# Edits to a minibinder against a Panacea domain-containing protein

The target was a Panacea domain-containing protein from Rhodopseudomonas.

Target sequence: MTTFSTAPYDAREIANYLLDYADRKRLDLTQISLLKLIYFCHGWYLVYKERPLIKNEFEAWENGPVVRVVRDAFKHHGKFKIDTRASKFDLLTGEVLAVRPNLLPDDGKFVEEIFDLYQGFGPWDLRDLTHDEGSPWAKLWNSEEVIARFGMRIRDEEIRAHFSLKGIRNSV

Starting binder sequence: QSELERALLEFARRNGFSPLTTRILLSQLRGAIRRGGDSLARFIRALRRYARRRRRRRGSRDRDRDRDDDRFWRDDDDDDDE

In silico complex, binder last:
Amino acid sequence: MTTFSTAPYDAREIANYLLDYADRKRLDLTQISLLKLIYFCHGWYLVYKERPLIKNEFEAWENGPVVRVVRDAFKHHGKFKIDTRASKFDLLTGEVLAVRPNLLPDDGKFVEEIFDLYQGFGPWDLRDLTHDEGSPWAKLWNSEEVIARFGMRIRDEEIRAHFSLKGIRNSV
Amino acid sequence: QSELERALLEFARRNGFSPLTTRILLSQLRGAIRRGGDSLARFIRALRRYARRRRRRRGSRDRDRDRDDDRFWRDDDDDDDE
Repeated sequence: MTTFSTAPYDAREIANYLLDYADRKRLDLTQISLLKLIYFCHGWYLVYKERPLIKNEFEAWENGPVVRVVRDAFKHHGKFKIDTRASKFDLLTGEVLAVRPNLLPDDGKFVEEIFDLYQGFGPWDLRDLTHDEGSPWAKLWNSEEVIARFGMRIRDEEIRAHFSLKGIRNSV
Repeated sequence: QSELERALLEFARRNGFSPLTTRILLSQLRGAIRRGGDSLARFIRALRRYARRRRRRRGSRDRDRDRDDDRFWRDDDDDDDE
């Protein structure tokens, strides 16, 4: 416990952190709410800390931005609440390793604050943030120049730019 | 518009919101204003819910018989098209 992970994190570490936090608050998360929360944490971290929160890339999928390793970890829950934690396979040892969150304390507080803030918004408010005209997801998903929508990468520069328009740059 | 932003900043100060929360709320307010329609009213309702939840957490929860919704969003477990 004297050595913390530092940003950028494996998205599965952030996912497990959010799930642990939700359990402490006696709230359930679904795949969709988890992926949306990770996206919001990452986007505001890019603006507030000026670097990525997670090291994984977001992809444009039909229901919004997705981090593939998180989706794969929890896809078996379907629409239901998540009651497991993400693991990862160590190719060198052949073992399935637990992903234990050990975020820097300030990053943990950041993630928890995003969670608490967005808990007060309904899903329609969060939909506006991910599906807004001009969002990185919308630009890729609705572009005629980009025919293949599935799995298209959303670049951090575009995410940060979109979140910066929502927040006043320099006002922080 | 600037009157609304000043009101939000004062509300945030009075309720002890962090700089991070305040920055995000300003972004949400500006987005709601730009979108028009009922977006501003929806934002204000969400803001009031958030502030109420914060006050309840700082005070003890003393509702013995309550069945709090266990979901992150009470009304958002719709179909796959969320």

All structures and outcomes here were predicted by computation, with no measurement of affinity behind them.

## Trial 1

R53Q+R57D ranked level with the starting design, which remained the current lead. In the binder's helix 3, Q53 lost arginine's hydrogen bond to the backbone of target Q119, while D57 turned a like-charge encounter with target K25 into a salt bridge. The binder also moved, so gains and losses may have cancelled.

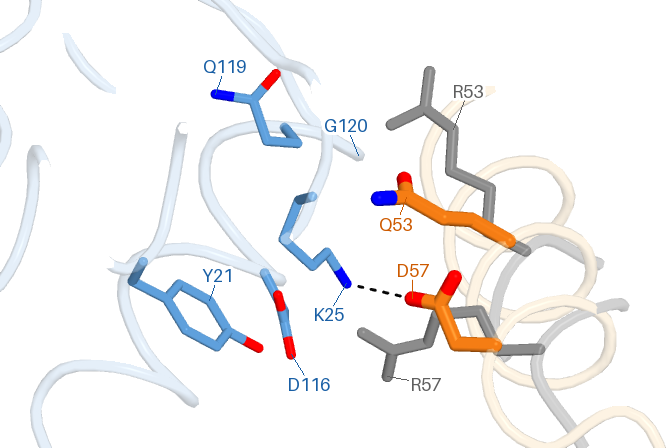
R57D and R53Q near target K25, D116 and Q119, with old side chains in gray, new ones in orange and target residues in blue. Each close-up shows one of several predicted models, with close polar atoms joined by dashes; the description keeps to bonds found in a majority of the models.

## Trial 2

L20Q+D76E ranked far lower, and no reliable binding arrangement was predicted. Binder L20, in helix 2, had rested against target Y48, F110 and E113, whereas the loop residue D76 had no lasting contact. Placing a polar amide against an aromatic patch was the likelier cause.

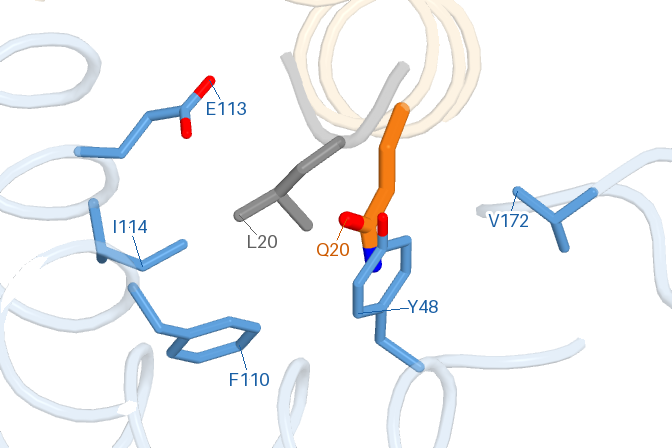
L20Q laid onto the earlier pose, beside target Y48, F110, E113 and I114.

## Trial 3

With L20N+R30K+R53Q, the design again ranked far lower and could not be placed with confidence. Binder R30, in helix 2, had touched target I168, and R53 had bonded to target Q119. Since R53Q had been tolerated in trial 1, suspicion fell mainly on the second polar replacement of L20, though R30K could have contributed.

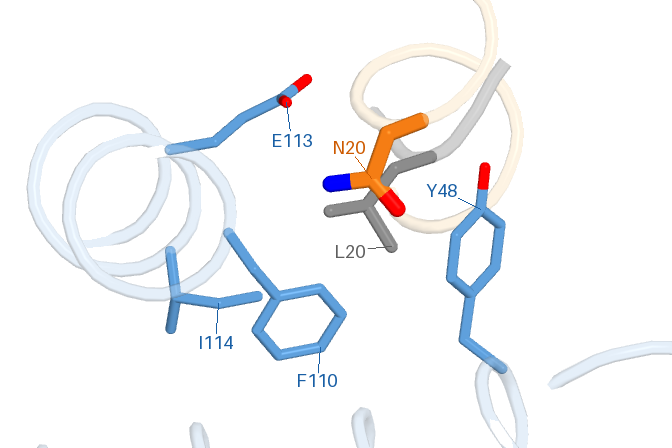
L20N laid onto the earlier pose, near target Y48, F110 and I114.

## Trial 4

R71Y+F72L+D79T left the ranking essentially unchanged and was not kept. In the binder's terminal loop, F72 had touched target L29, L37, F115 and Q119, and the smaller leucine retained only Q119. Positions 71 and 79 lost marginal contacts. The tail's packing apparently mattered little.

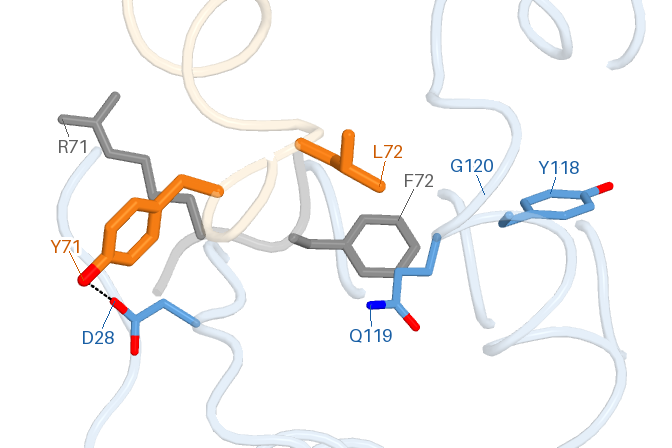
F72L and R71Y near target D28, Y118 and Q119, with the old binder laid onto the new pose.

## Trial 5

R35Q+F43L+R49Y ranked lower than the current lead. In the binder's helix 2, neutral Q35 gave up salt bridges to target D128 and D132. In helix 3, L43 only grazed target F121, which phenylalanine had lain against, while Y49 traded a bond to the backbone of target G120 for one to Q119. The binder moved, and the tyrosine's new contacts seemingly failed to offset the losses.

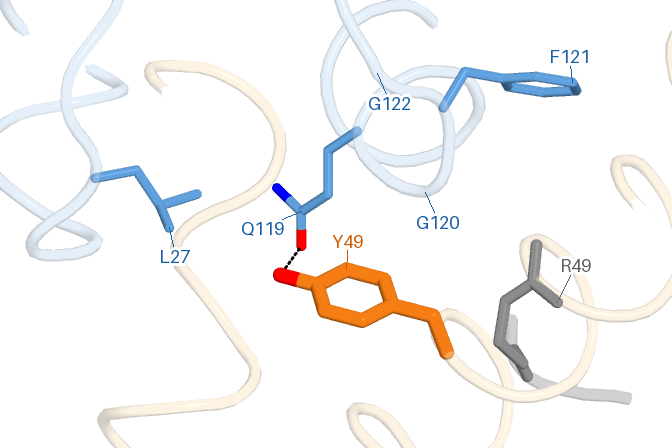
R49Y beside target Q119, G120 and F121.

## Trial 6

I24V+G31D ranked far higher and became the current lead. Both edits lay in the binder's helix 2. V24 kept isoleucine's contacts with target W44 and L117 and added Y118. Where glycine had made no stable contact, D31 met target L129 and formed a salt bridge with K166, despite the nearby negative charge of D132.

The binder resettled, bringing its L9 against target R169 and its R23 into a hydrogen bond with the backbone of target S164. A smaller hydrophobic side chain and a new charge pair may together have allowed a better fit, but their effects were not separated.

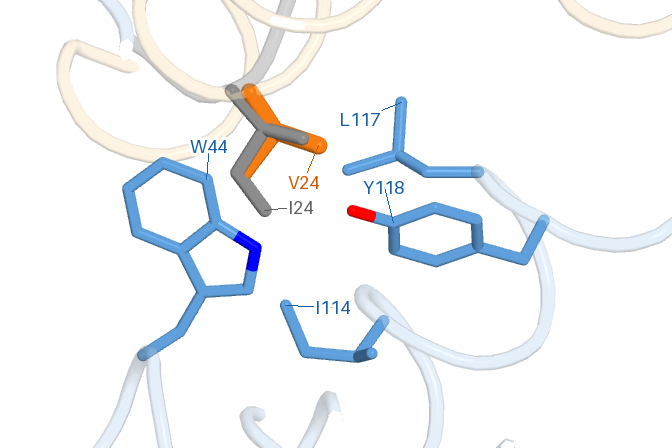
I24V among target W44, I114, L117 and Y118.

## Trial 7

S27A+R42T+R53Q ranked higher still and took over as the current lead. In the binder's helix 2, A27 preserved serine's contacts with target W44 and K166, suggesting that the hydroxyl was dispensable. In helix 3, T42 exchanged a salt bridge to target D125 for contact with F121. Q53 removed a positive charge near target K25 and hydrogen-bonded to both K25 and Q119.

Binder R57 also left K25 and paired with target E113. Relief of repulsion was a plausible benefit, although no single edit could be credited.

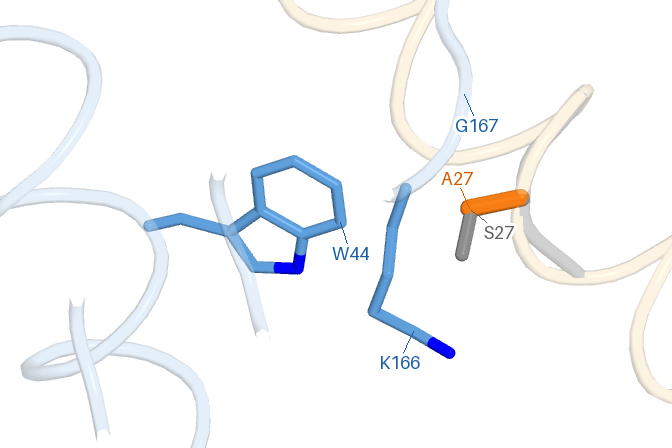
S27A beside target W44, K166 and G167.

## Trial 8

Q1N+Y50I ranked far lower. The binder's first residue stayed off the target in both forms, which pointed to Y50 in helix 3. Tyrosine had hydrogen-bonded to target E113 and lain across E113, D116 and L117. Isoleucine, shorter and lacking a hydroxyl, reached only L117.

The binder slid, regaining the starting design's bond from its S18 to target E113 while losing the contact of its L9 with target R169 and two hydrogen bonds from its R23.

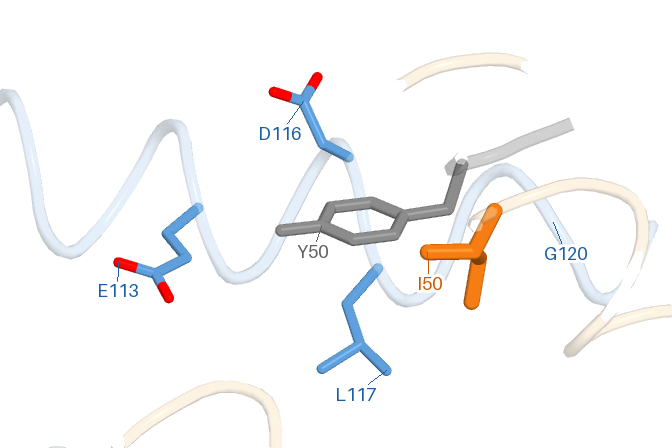
Y50I near target E113, D116 and L117.

## Trial 9

The variant L8V+Q28E+R57D ranked lower. Position 8, in the binder's helix 1, made no lasting contact either way. In helix 2, Q28 had bonded to the backbone of target L117 and touched Y118 and F121. Glutamate, which cannot donate a hydrogen bond to a backbone carbonyl, engaged target Y118 and K166 instead.

Binder D57 paired with target K25 but surrendered arginine's salt bridges to E113 and D116, a cost the same edit had not carried in trial 1. The binder slid much as in trial 8.

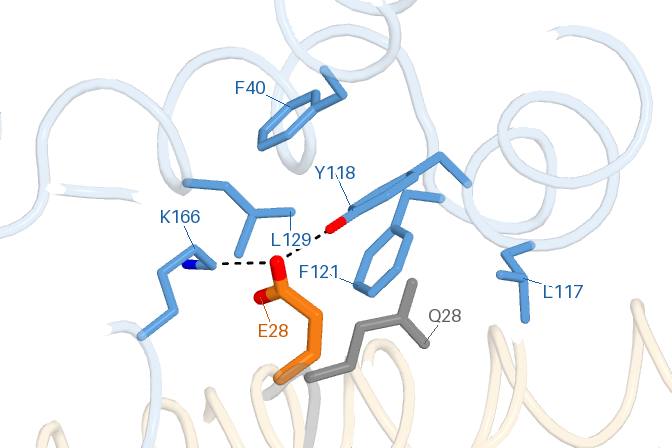
Q28E among target L117, Y118, F121 and K166.

## Trial 10

R23Q+Q28T+T42M ranked far below the current lead. Binder R23, in helix 2, had stretched along target W44, Y48 and G167 and bonded to the backbones of S164 and K166. Glutamine kept only W44. Binder T28 lost the bond to target L117, and M42 left target F121 for a faint contact with D125. All three sites lost interactions, so the blame could not be divided.

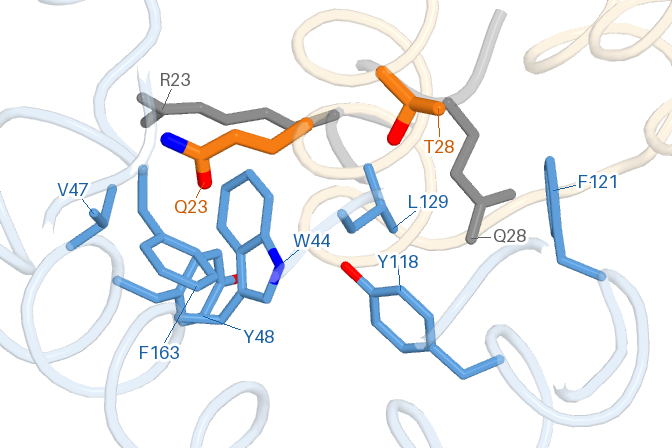
R23Q and Q28T with target W44, Y48, Y118 and F121.

## Trial 11

A far lower rank followed R23Y+R30K+R57F. Binder Y23 touched target W44, V47, Y48, G167 and I168 but made neither of arginine's hydrogen bonds. Binder K30 lost a bond to the backbone of target I168, and F57 lost both salt bridges. The binder moved, and broader aromatic contact apparently could not replace these polar links.

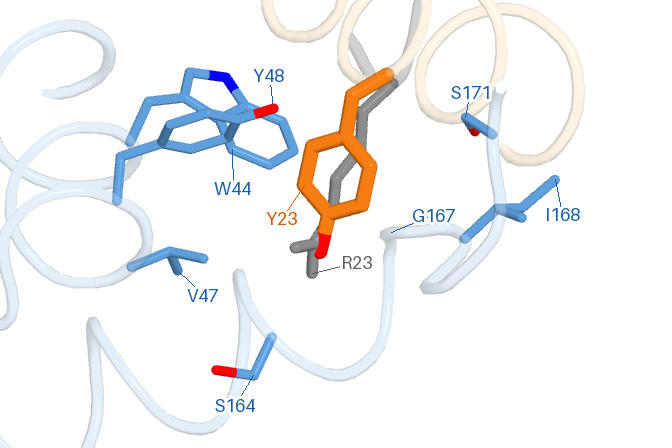
R23Y among target W44, V47, Y48, G167 and I168.

## Trial 12

T21K+T42F+Y50N ranked far lower, with the binder's placement left uncertain. Binder T21, in helix 2, and Y50 had each bonded to target E113 and touched L117, while binder T42 had met target F121. Disturbing both partners of E113 may have been decisive, though the bulky F42 could also have interfered.

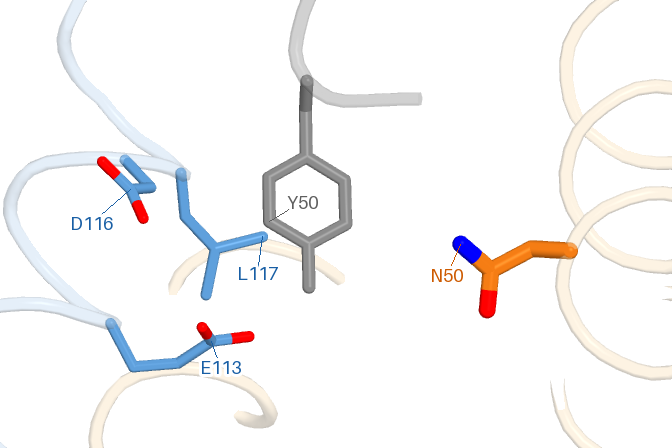
Y50N laid onto the earlier pose, near target E113, D116 and L117.

## Trial 13

For T21A+R35I, the design ranked lower. Binder A21 still touched target L117 but had no hydroxyl to offer E113. Binder I35 lay against target D128 and L129 in place of arginine's salt bridges to D128 and D132. As the binder moved, its R57 also parted from target E113. As in trial 5, an uncharged residue seemed a poor match for the two aspartates.

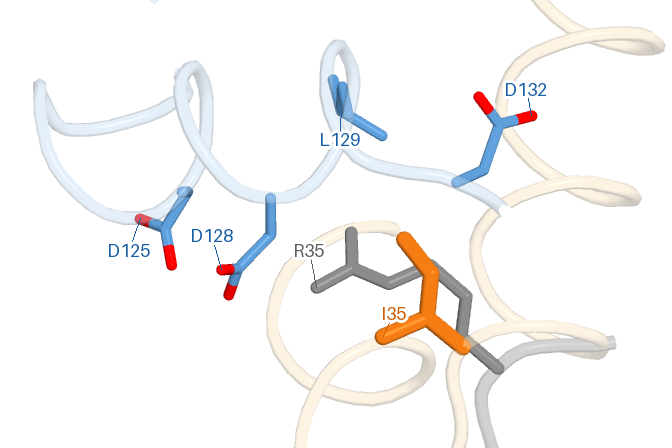
R35I beside target D128, L129 and D132.

## Trial 14

L20Q+R49Q+Y50I ranked far lower and yielded no dependable model of the complex. Binder R49 had only brushed target L27, Q119 and G120. The likelier causes were L20Q, which removed a leucine from target Y48 and F110, and Y50I, which removed the tyrosine spanning target E113, D116 and L117. Each had already appeared in a steep decline.

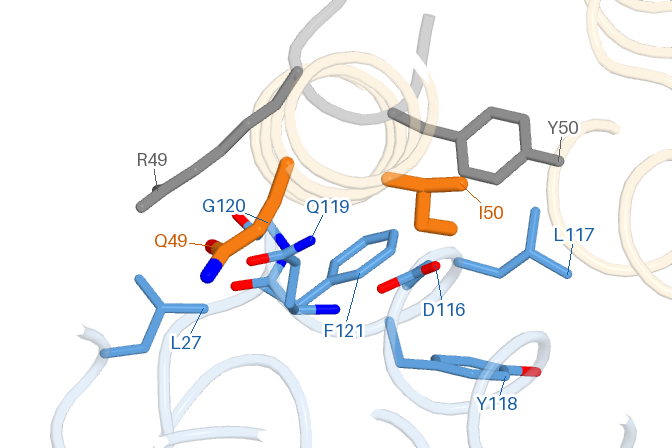
Y50I and R49Q laid onto the earlier pose, near target D116, L117, Q119 and G120.

## Trial 15

Q28E+R57D ranked lower, as it had in trial 9, showing that L8V was not needed for that decline. Binder E28 again exchanged the bond to target L117 for links to Y118 and K166. Binder D57 paired with target K25 but sat near the like-charged D116. The binder slid, and two new salt bridges did not appear to repay the contacts lost.

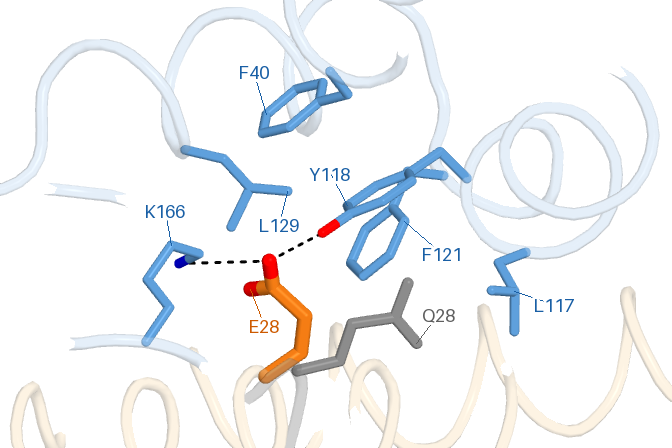
Q28E with target L117, Y118, F121 and K166.

## Trial 16

T21I+Q28L+R30V sent the design far lower in the ranking. These three nonpolar replacements in the binder's helix 2 erased hydrogen bonds to target E113, L117 and I168, respectively. Binder I21 still touched target E113 and L117, but L28 made no consistent contact and V30 only skimmed target K166 and I168. The lost bonds had probably helped hold the helix in position.

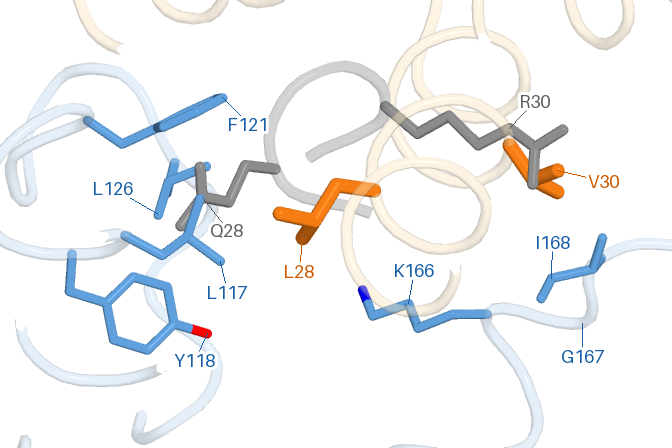
Q28L and R30V near target L117, Y118, F121, K166 and I168.

## Trial 17

L20F+Q28E+D31A ranked lower. Binder F20 retained target Y48 and F110 and extended to W44, E113 and I114, though leucine's main-chain bond to Y48 disappeared. Binder A31 lost the salt bridge to target K166, and E28 took up that partner while again dropping the bond to L117. With these losses alongside it, the effect of phenylalanine remained unresolved.

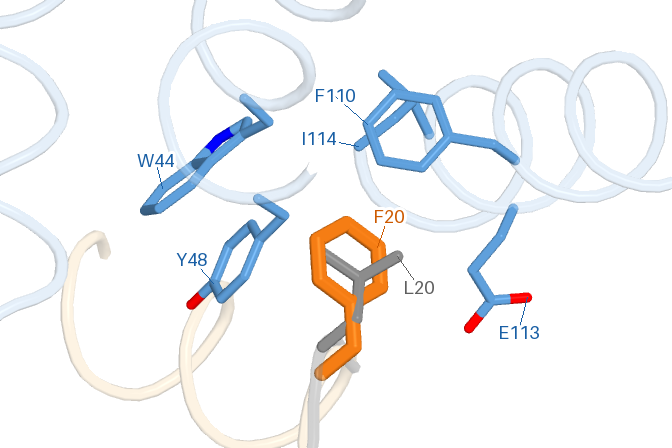
L20F among target W44, Y48, F110, E113 and I114.

## The final design and the target's preferences

The best design came from trial 7 and carried I24V+S27A+G31D+R42T+R53Q. It ranked far higher than the starting design, and its interface was predicted with confidence.

Final binder sequence: QSELERALLEFARRNGFSPLTTRVLLAQLRDAIRRGGDSLATFIRALRRYARQRRRRRGSRDRDRDRDDDRFWRDDDDDDDE

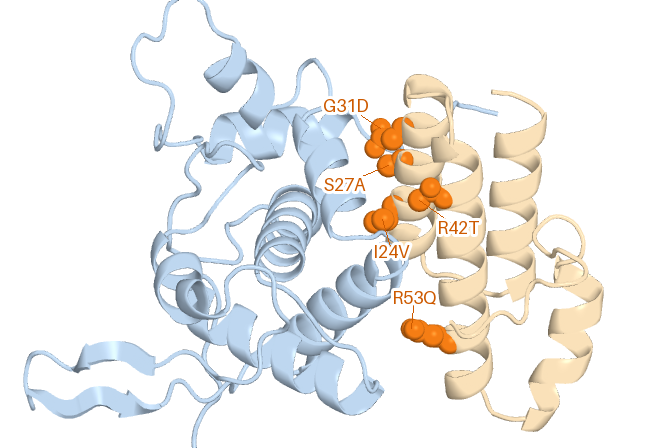
The final complex, with the target in pale blue, the binder in pale orange and side chains that differ from the start as orange spheres.

The predictions favored a helix 2 with a hydrophobic face: leucine at binder position 20 against target Y48 and F110, and compact valine and alanine at 24 and 27 against target W44. Hydrogen bonds surrounded this face. Binder R23, Q28 and R30 bonded to the target's backbone, while binder T21 and Y50 shared target E113.

Charges were favored where they matched their surroundings: aspartate at binder position 31 for target K166, arginine at 35 for target D128 and D132, and arginine at 57 for target E113 and D116. Neutral binder Q53 suited target K25, and binder T42 rested against target F121. The binder's tail appeared to contribute little.

Because edits always came in groups, these preferences remained inferences. The predictions argued against polar residues at binder position 20, against replacing R23, Q28 or Y50, and against trading established hydrogen bonds and salt bridges for extra hydrophobic contact.